# Mutating a minibinder against a Neptunomonas lipoprotein

The target was a lipoprotein from Neptunomonas, or possibly one domain of it.

Target sequence: MKLLGPLLCCIWLTACTTHGVQNPNYTQVRSSLVVNDINNYGCAQPLISDIEYIIDTGVRVTETELHDHYSTTGCSVSGTLLDNGLVKDFTFDFGGLIYINDGTTIACGPSCCADPSFEYCTYEE

Its binding site consisted mostly of loops, with a short helical stretch. All structures and binding outcomes here were computed from modeled complexes, not measured.

Starting minibinder, 88 residues: NVIRLENMAMLGIEFYYLGYRIHVVVAIRADGIIPLHVDIKPKDPDAPDLDEVKEEIDEAVKEAVMERKDEIEEIAKELGNDVELVIN

Folding the sequences together gives this model.
């Protein structure tokens, strides 16, 4: 009785090494939006697609960049989104600013504001 | 910079005064009500206390809004309203 051919127990582990920093992947803005209109400006609820457009085409901004180049409007909505399956809270200001409760802010920056069909833009050089 | 929505518009007016960055949003509603939102942030570390300059800033806001009177009235007309801005 002879040994069958080589027993290759080599499991090729193609490990995608995570470097300990997880890049957010914000998806699936949920439909349960709460409009924040405490000053009675008449804030109409935005479309979910408007918020997702900023997520897809916007830029992450620092607090200094927000202070220097962006503006709040007094109209906002609050809701939830998914970050790699985790539920996170966000607030969308109609100036094109998405504040996520993990400390990330995504803004409709120069590229997003260049779209003439998109209204939620306050970026200024 | 004007944000145009279905039944409202928002006109942003930004200026610097007395060491503050002042951003005024003029909300122009289809029903003819024009509320203001004012965002005041210190720009200079030596800016006076806001309470000390509140009246000066309030007057500067009124002047900035009235400088845009024709634009605000034109936007209101686009929404179907013939409003007139006045200073009191």
């Amino acid at each position: 009785m002879k040994l069958l051919g080589p027993l290759l127990c080599c499991i090729w582990l193609t490990a995608c090494t995570t470097h300990g920093v997880q890049n957010p992947n914000y998806t699936q803005v949920r439909s349960s939006l709460v409009v924040n209109d405490i000053n009675n400006y008449g804030c109409a609820q935005p479309l979910i697609s408007d918020i997702e457009y900023i997520i897809d085409t916007g830029v992450r901004v620092t607090e200094t960049e927000l202070h220097d180049h962006y503006s709040t409007t007094g109209c906002s909505v609050s809701g939830t989104l998914l970050d790699n399956g985790l539920v996170k809270d966000f607030t969308f200001d109609f100036g094109g600013l998405i504040y996520i409760n993990d400390g990330t802010t995504i803004a409709c920056g120069p590229s997003c504001c260049a779209d003439p069909s998109f209204e939620y833009c306050t970026y200024e050089e | 910079n004007v944000i145009r929505l279905e039944n409202m518009a928002m006109l942003g007016i930004e200026f610097y005064y007395l060491g503050y960055r002042i951003h005024v949003v003029v909300a122009i509603r289809a029903d003819g009500i024009i509320p203001l939102h004012v965002d005041i942030k210190p720009k200079d570390p030596d800016a006076p206390d806001l309470d000390e300059v509140k009246e000066e800033i309030d007057e500067a806001v009124k002047e900035a809004v009235m400088e845009r009177k024709d634009e605000i009235e034109e936007i209101a007309k686009e929404l179907g309203n013939d409003v007139e801005l006045v200073i009191n």

The binder met the site with four strands. Its Leu5 and Met10 rested on target Phe94, its Ala27, Arg29, Pro35 and His37 surrounded target Tyr41, and its Arg21 and His23 hydrogen-bonded to target Ser71. Each candidate was made from the best design so far and compared with it.

## R4H

The R4H mutation spared predicted affinity for the target. Binder Arg4, in the first strand, had hydrogen-bonded to target Glu119 through its backbone. Histidine could in principle do likewise, but the candidate could not be placed reliably. Arg4 stayed.

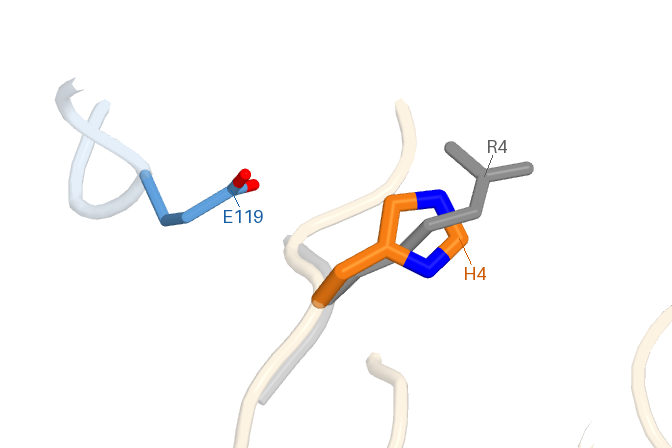
R4H is shown near target Glu119, with the old side chain gray, the new one orange and the target blue. In every panel, a dashed line is a polar contact in that particular model; some don't hold up in repeat predictions, and the text doesn't count them.

## N1Q

Under N1Q, the binder's predicted affinity hardly moved. Binder Asn1, in a loop, had only grazed target Cys121, Thr122 and Glu124. Glutamine offered the same amide on a longer chain, but its placement was uncertain, and it was not kept.

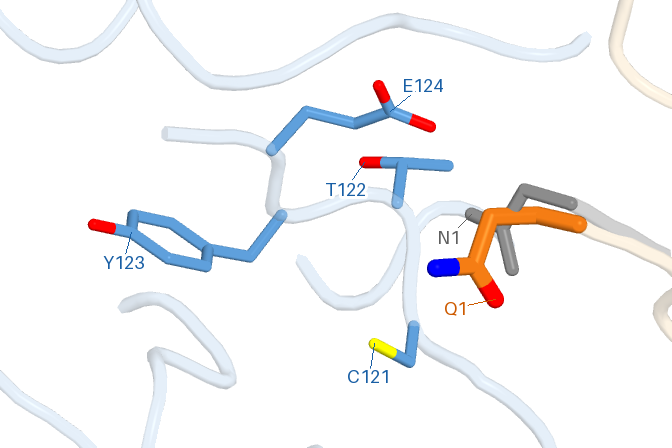
N1Q is shown with target Cys121, Thr122, Tyr123 and Glu124.

## L36I

The sequence containing L36I was predicted to bind about as tightly as before. Binder Leu36, in the fourth strand, had made a backbone hydrogen bond to target Tyr41. Isoleucine held no lasting contact, suggesting that this bond was dispensable. The candidate was set aside.

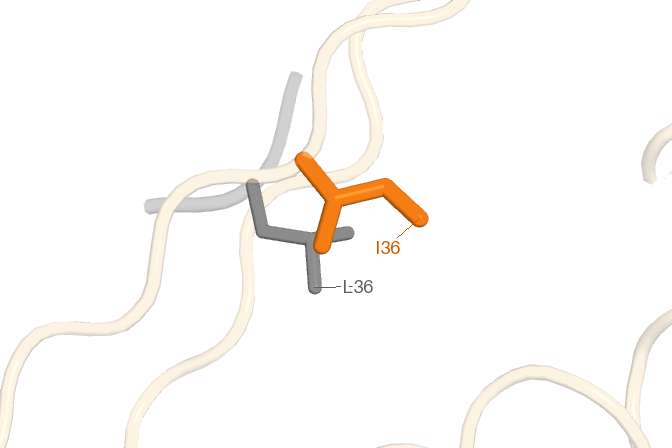
L36I is shown with no target residue close enough to draw.

## I3T and M10S

Together, the I3T and M10S mutations compromised predicted affinity. Binder Ile3 had leaned on target Glu119, and binder Met10 on target Phe94. Smaller, polar replacements may have removed useful nonpolar surface, but no dependable complex emerged, and neither mutation could be blamed alone. Both were dropped.

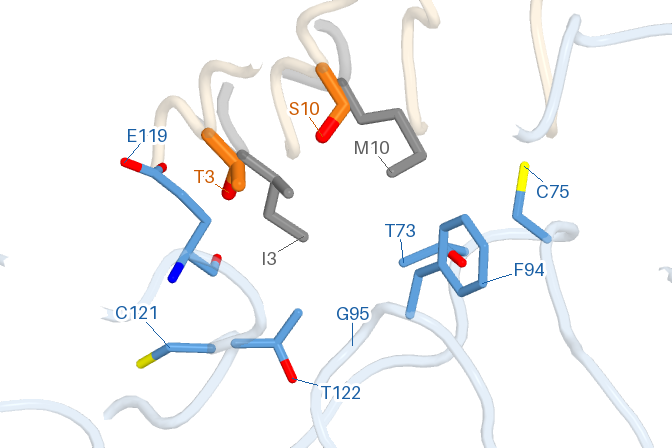
I3T and M10S are laid onto the earlier design's pose, near target Phe94 and Glu119.

## L36V

Under L36V, predicted affinity moved upward. Valine, like isoleucine, made no persistent target contact in place of leucine's backbone bond to target Tyr41. Binder Arg21 and His23 also lost their hydrogen bonds to target Ser71, so the contacts did not explain the gain. L36V was carried forward.

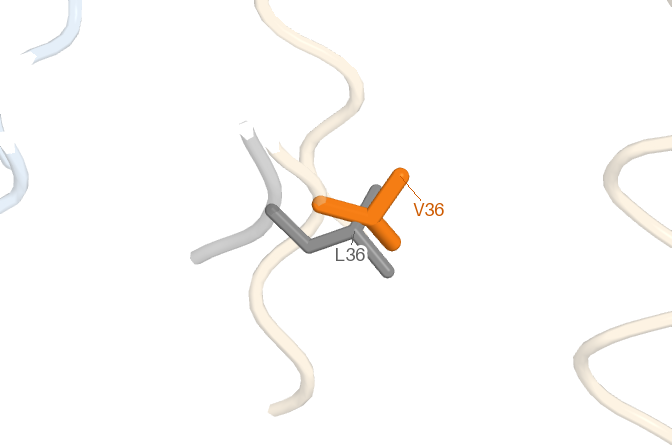
L36V is shown without target residues, none being near enough.

## M8L and A27E

The sequence containing M8L and A27E was predicted to bind far more loosely. Binder Met8 and Ala27, in the second and third strands, had both touched target Tyr41. A larger, charged glutamate might have suited that ring poorly, but the candidate's pose was unresolved and the two effects could not be separated. Neither was kept.

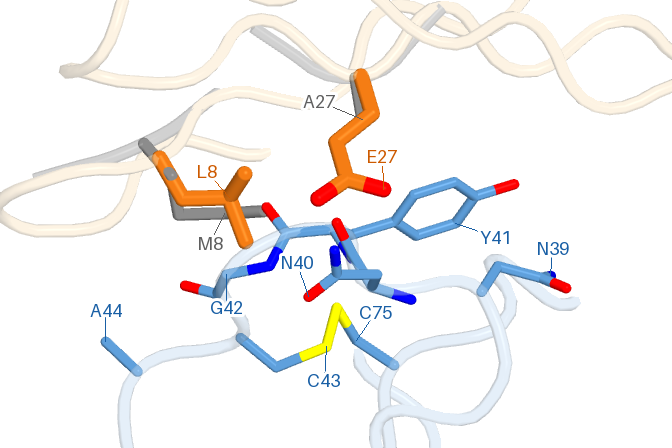
M8L and A27E are laid onto the earlier design's pose, near target Tyr41 and Gly42.

## R29Q

The R29Q mutation weakened predicted affinity. Binder Arg29, in the third strand, had hydrogen-bonded to the backbone and side chain of target Asn40 while lying against target Tyr41. Glutamine may have failed to replace those contacts in this design, although no trustworthy pose was available to show it. Arg29 was retained.

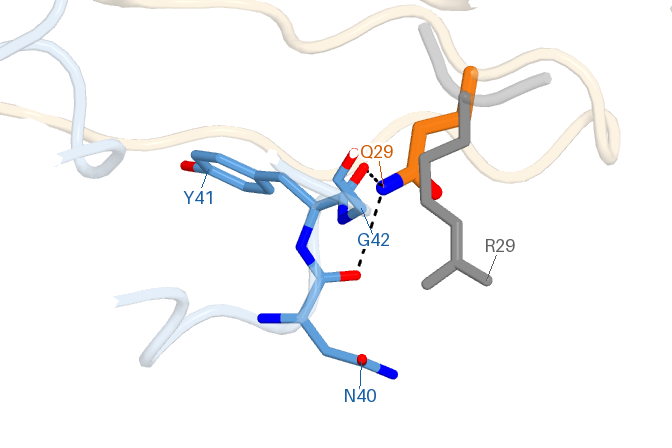
R29Q is shown with target Asn40, Tyr41 and Gly42.

## V25F and P35K

Under V25F and P35K, predicted affinity rose sharply. Binder Val25, in the third strand, had touched target Tyr41, whereas the broader Phe25 covered target Ser71, Thr73 and Thr122. In the fourth strand, binder Lys35 kept proline's contact with target Tyr41, reached target Asn40 and hydrogen-bonded to the backbone of target Asn39.

Binder His23 also regained its bond to target Ser71, and binder His37 gained one to target Tyr41. Wider packing and new hydrogen bonds plausibly both helped, but the credit belonged to the pair, and both were carried forward.

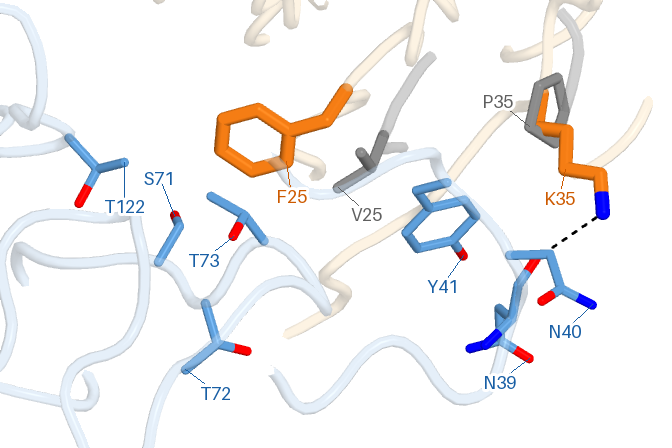
V25F and P35K are shown with target Asn39, Tyr41, Ser71, Thr73 and Thr122.

## M10T

The sequence containing M10T was predicted to bind much more loosely. Binder Met10, in the second strand, had by now settled against target Thr73 and Cys75. The candidate had no reliable placement, but as with serine earlier, a short polar side chain probably could not replace methionine's long nonpolar one. Met10 stayed.

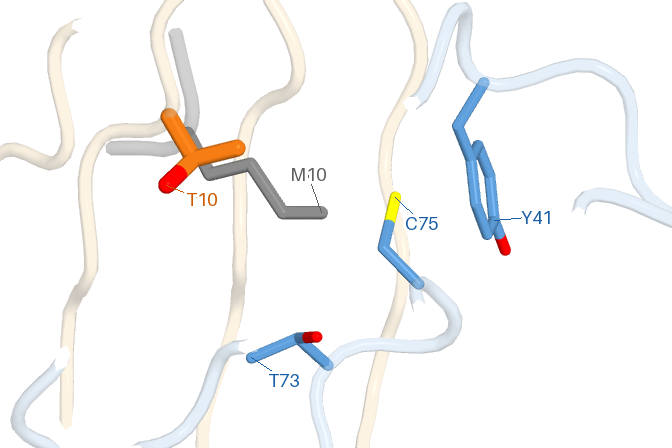
M10T is shown with target Tyr41, Thr73 and Cys75.

## N1Y

The N1Y mutation severely compromised predicted affinity. Binder Asn1 had held no stable contact, whereas tyrosine lay against target Ser71, Thr73 and Thr122 and bonded to the backbone of target Thr72. That patch had belonged to binder Phe25. The pose shifted and binder His23 lost target Ser71, suggesting that the new ring disrupted a better arrangement. N1Y was discarded.

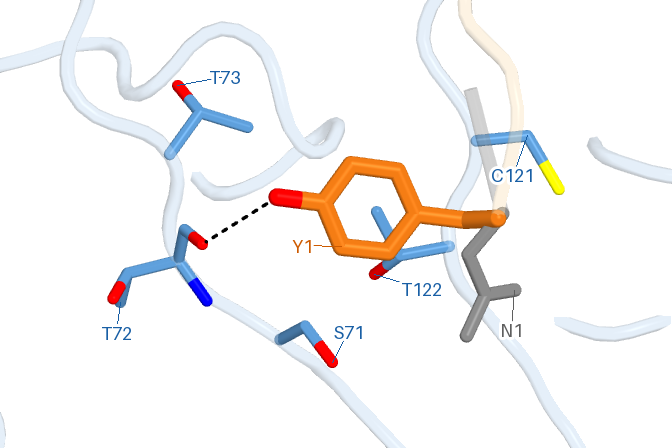
N1Y is shown near target Ser71, Thr73 and Thr122, with the old binder laid onto the new pose.

## H37Y

Under H37Y, predicted affinity moved downward. Binder His37, in the fourth strand, had hydrogen-bonded to target Tyr41 and the backbone of target Thr72. Tyrosine touched more of the target loop and bonded to the Thr72 side chain, but gave up both original bonds. Histidine's smaller ring probably fitted these partners better, and it was retained.

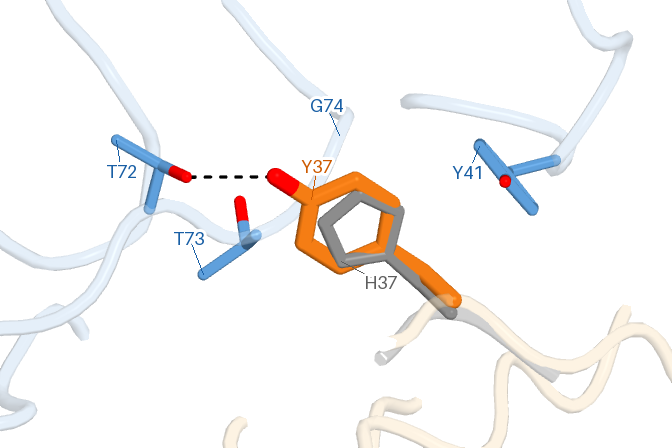
H37Y is shown with target Tyr41, Thr72, Thr73 and Gly74.

## R21M

The sequence containing R21M was predicted to bind more loosely. Binder Arg21, in the third strand, had only brushed target Asp68, His69 and Glu124, and methionine found no regular partner. Binder Asp39 also lost contact with target Ser71 and Thr72. Positive charge may have mattered near the acidic residues, since attraction requires no direct contact. Arg21 stayed.

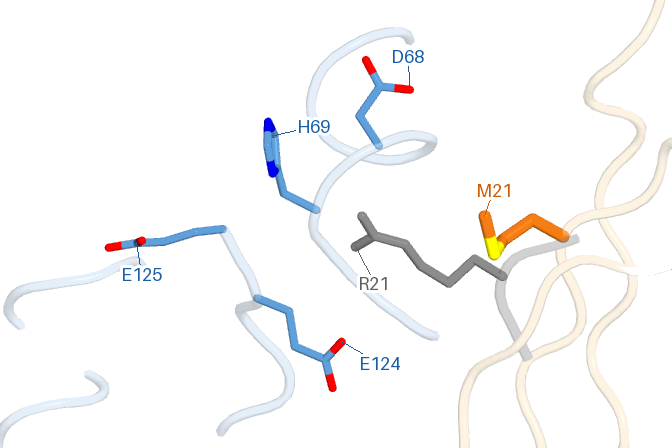
R21M is shown with target Asp68, His69, Glu124 and Glu125.

## R21K and P42V

The R21K and P42V mutations left predicted affinity about the same. Both original residues had made only marginal contact. Binder Lys21 now bonded to the backbone of target Asp68, the backbone of binder Val42 bonded to target His67, and binder Lys43 formed a salt bridge with target Asp68. Binder Asp39, however, lost a bond to target Thr72. Preserving the charge may have made the pair tolerable, but it was not adopted.

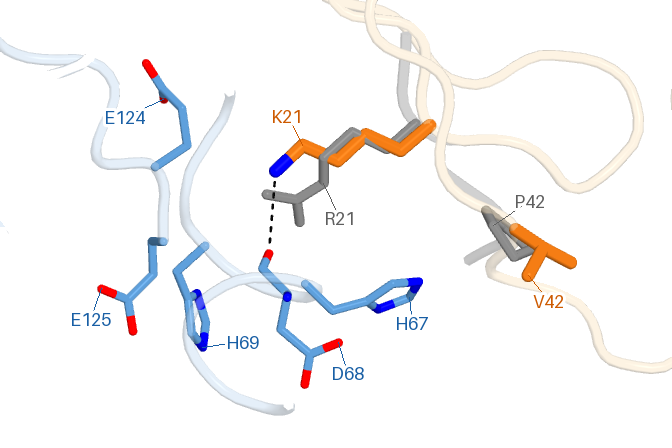
R21K and P42V are shown with target His67, Asp68 and Glu124.

## M8F

Under M8F, predicted affinity moved upward. Binder Met8 had rested on target Gly42 alone, whereas phenylalanine also reached target Tyr41, Cys43, Cys75 and Phe94. Its flat ring probably filled this largely nonpolar patch more completely. Binder Ile3 gained contact with target Phe94, while binder Leu5 lost target Tyr120. M8F joined the best design so far.

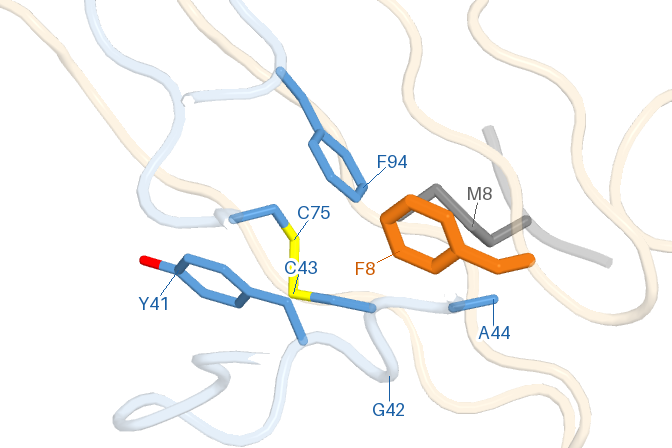
M8F is shown with target Tyr41, Gly42, Cys43, Cys75 and Phe94.

## A27I

The sequence containing A27I was predicted to bind far more loosely. Binder Ile27 touched target Tyr41 as alanine had, while binder Ile3 and Leu5 lost contacts with target Phe94 and Ala44, respectively. Although other contacts formed, the branched side chain may have crowded the tyrosine. Ala27 was kept.

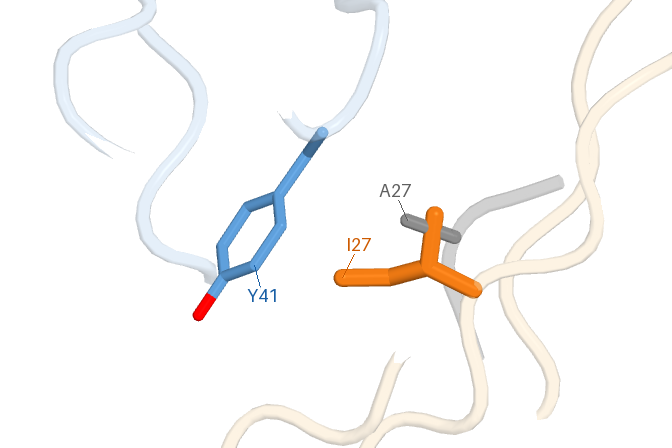
A27I is shown with target Tyr41.

## A27P

The A27P mutation greatly compromised predicted affinity. Binder Pro27 still met target Tyr41, and binder Phe8 merely traded target Cys75 for Ala44, so the contacts explained little. Proline lacks a backbone amide hydrogen and may have strained the third strand. It was dropped.

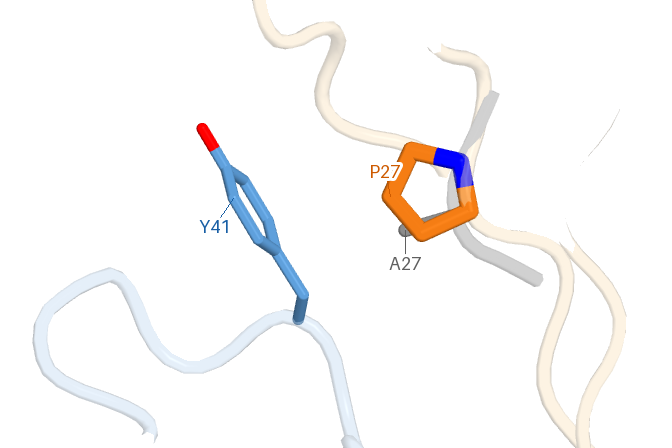
A27P is shown beside target Tyr41.

## R29Q in a changed background

Under R29Q, predicted affinity this time moved upward. Binder Gln29 preserved arginine's bond to the backbone of target Asn40 and its packing against target Tyr41 and Gly42, and added a bond to the Tyr41 backbone. A glutamine amide can both donate and accept hydrogen bonds, which suits an exposed loop. Elsewhere, binder Tyr16 gained contact with target Glu124, and binder Lys35 lost its bond to target Asn39.

Since the earlier attempt, the binder had acquired V25F, P35K and M8F, which perhaps positioned the shorter side chain within reach of the loop. R29Q was kept.

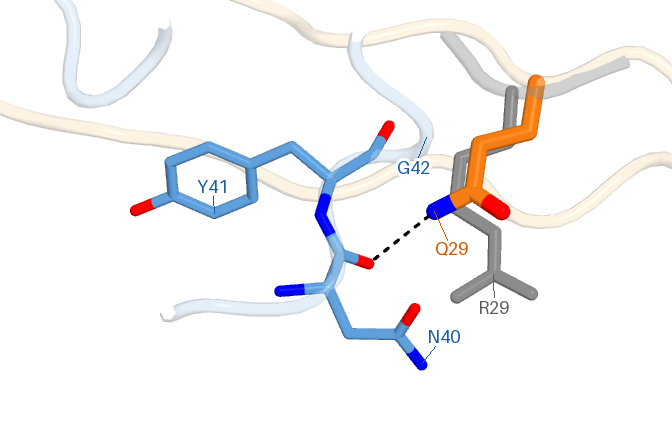
R29Q is shown beside target Asn40, Tyr41 and Gly42.

## The design with M8F, V25F, R29Q, P35K and L36V

The best design overall combined these five mutations. It was predicted to bind far better than the start, and its interface was modeled with confidence.

Final sequence: NVIRLENFAMLGIEFYYLGYRIHVFVAIQADGIIKVHVDIKPKDPDAPDLDEVKEEIDEAVKEAVMERKDEIEEIAKELGNDVELVIN

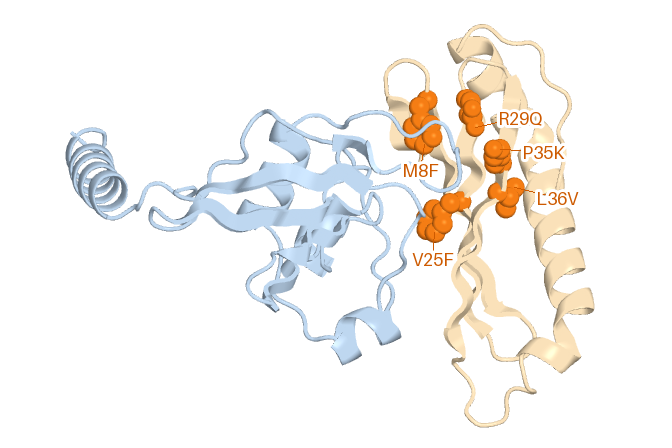
The whole final complex is shown with the target pale blue, the binder pale orange and the side chains that differ from the start as orange spheres.

## What this target wanted from a binder

The predictions favored an interface carried by large nonpolar side chains: binder Phe8 against target Gly42, Cys43, Cys75 and Phe94, binder Met10 against target Thr73 and Cys75, and binder Phe25 over target Ser71, Thr73 and Thr122. Around target Tyr41, they favored a small Ala27 on the binder, accompanied by hydrogen-bonding Gln29, Lys35 and His37. Phe25 and Lys35 were tested only together, glutamine helped only in the later background, and the benefit of binder Val36 remained unexplained. A positive side chain appeared preferable at binder position 21, where arginine ultimately formed a salt bridge with target Glu124.

The predictions argued against short polar residues at binder position 10, bulk or proline at 27, loss of charge at 21, and tyrosine at 1 or 37, where new contacts came at the expense of existing hydrogen bonds.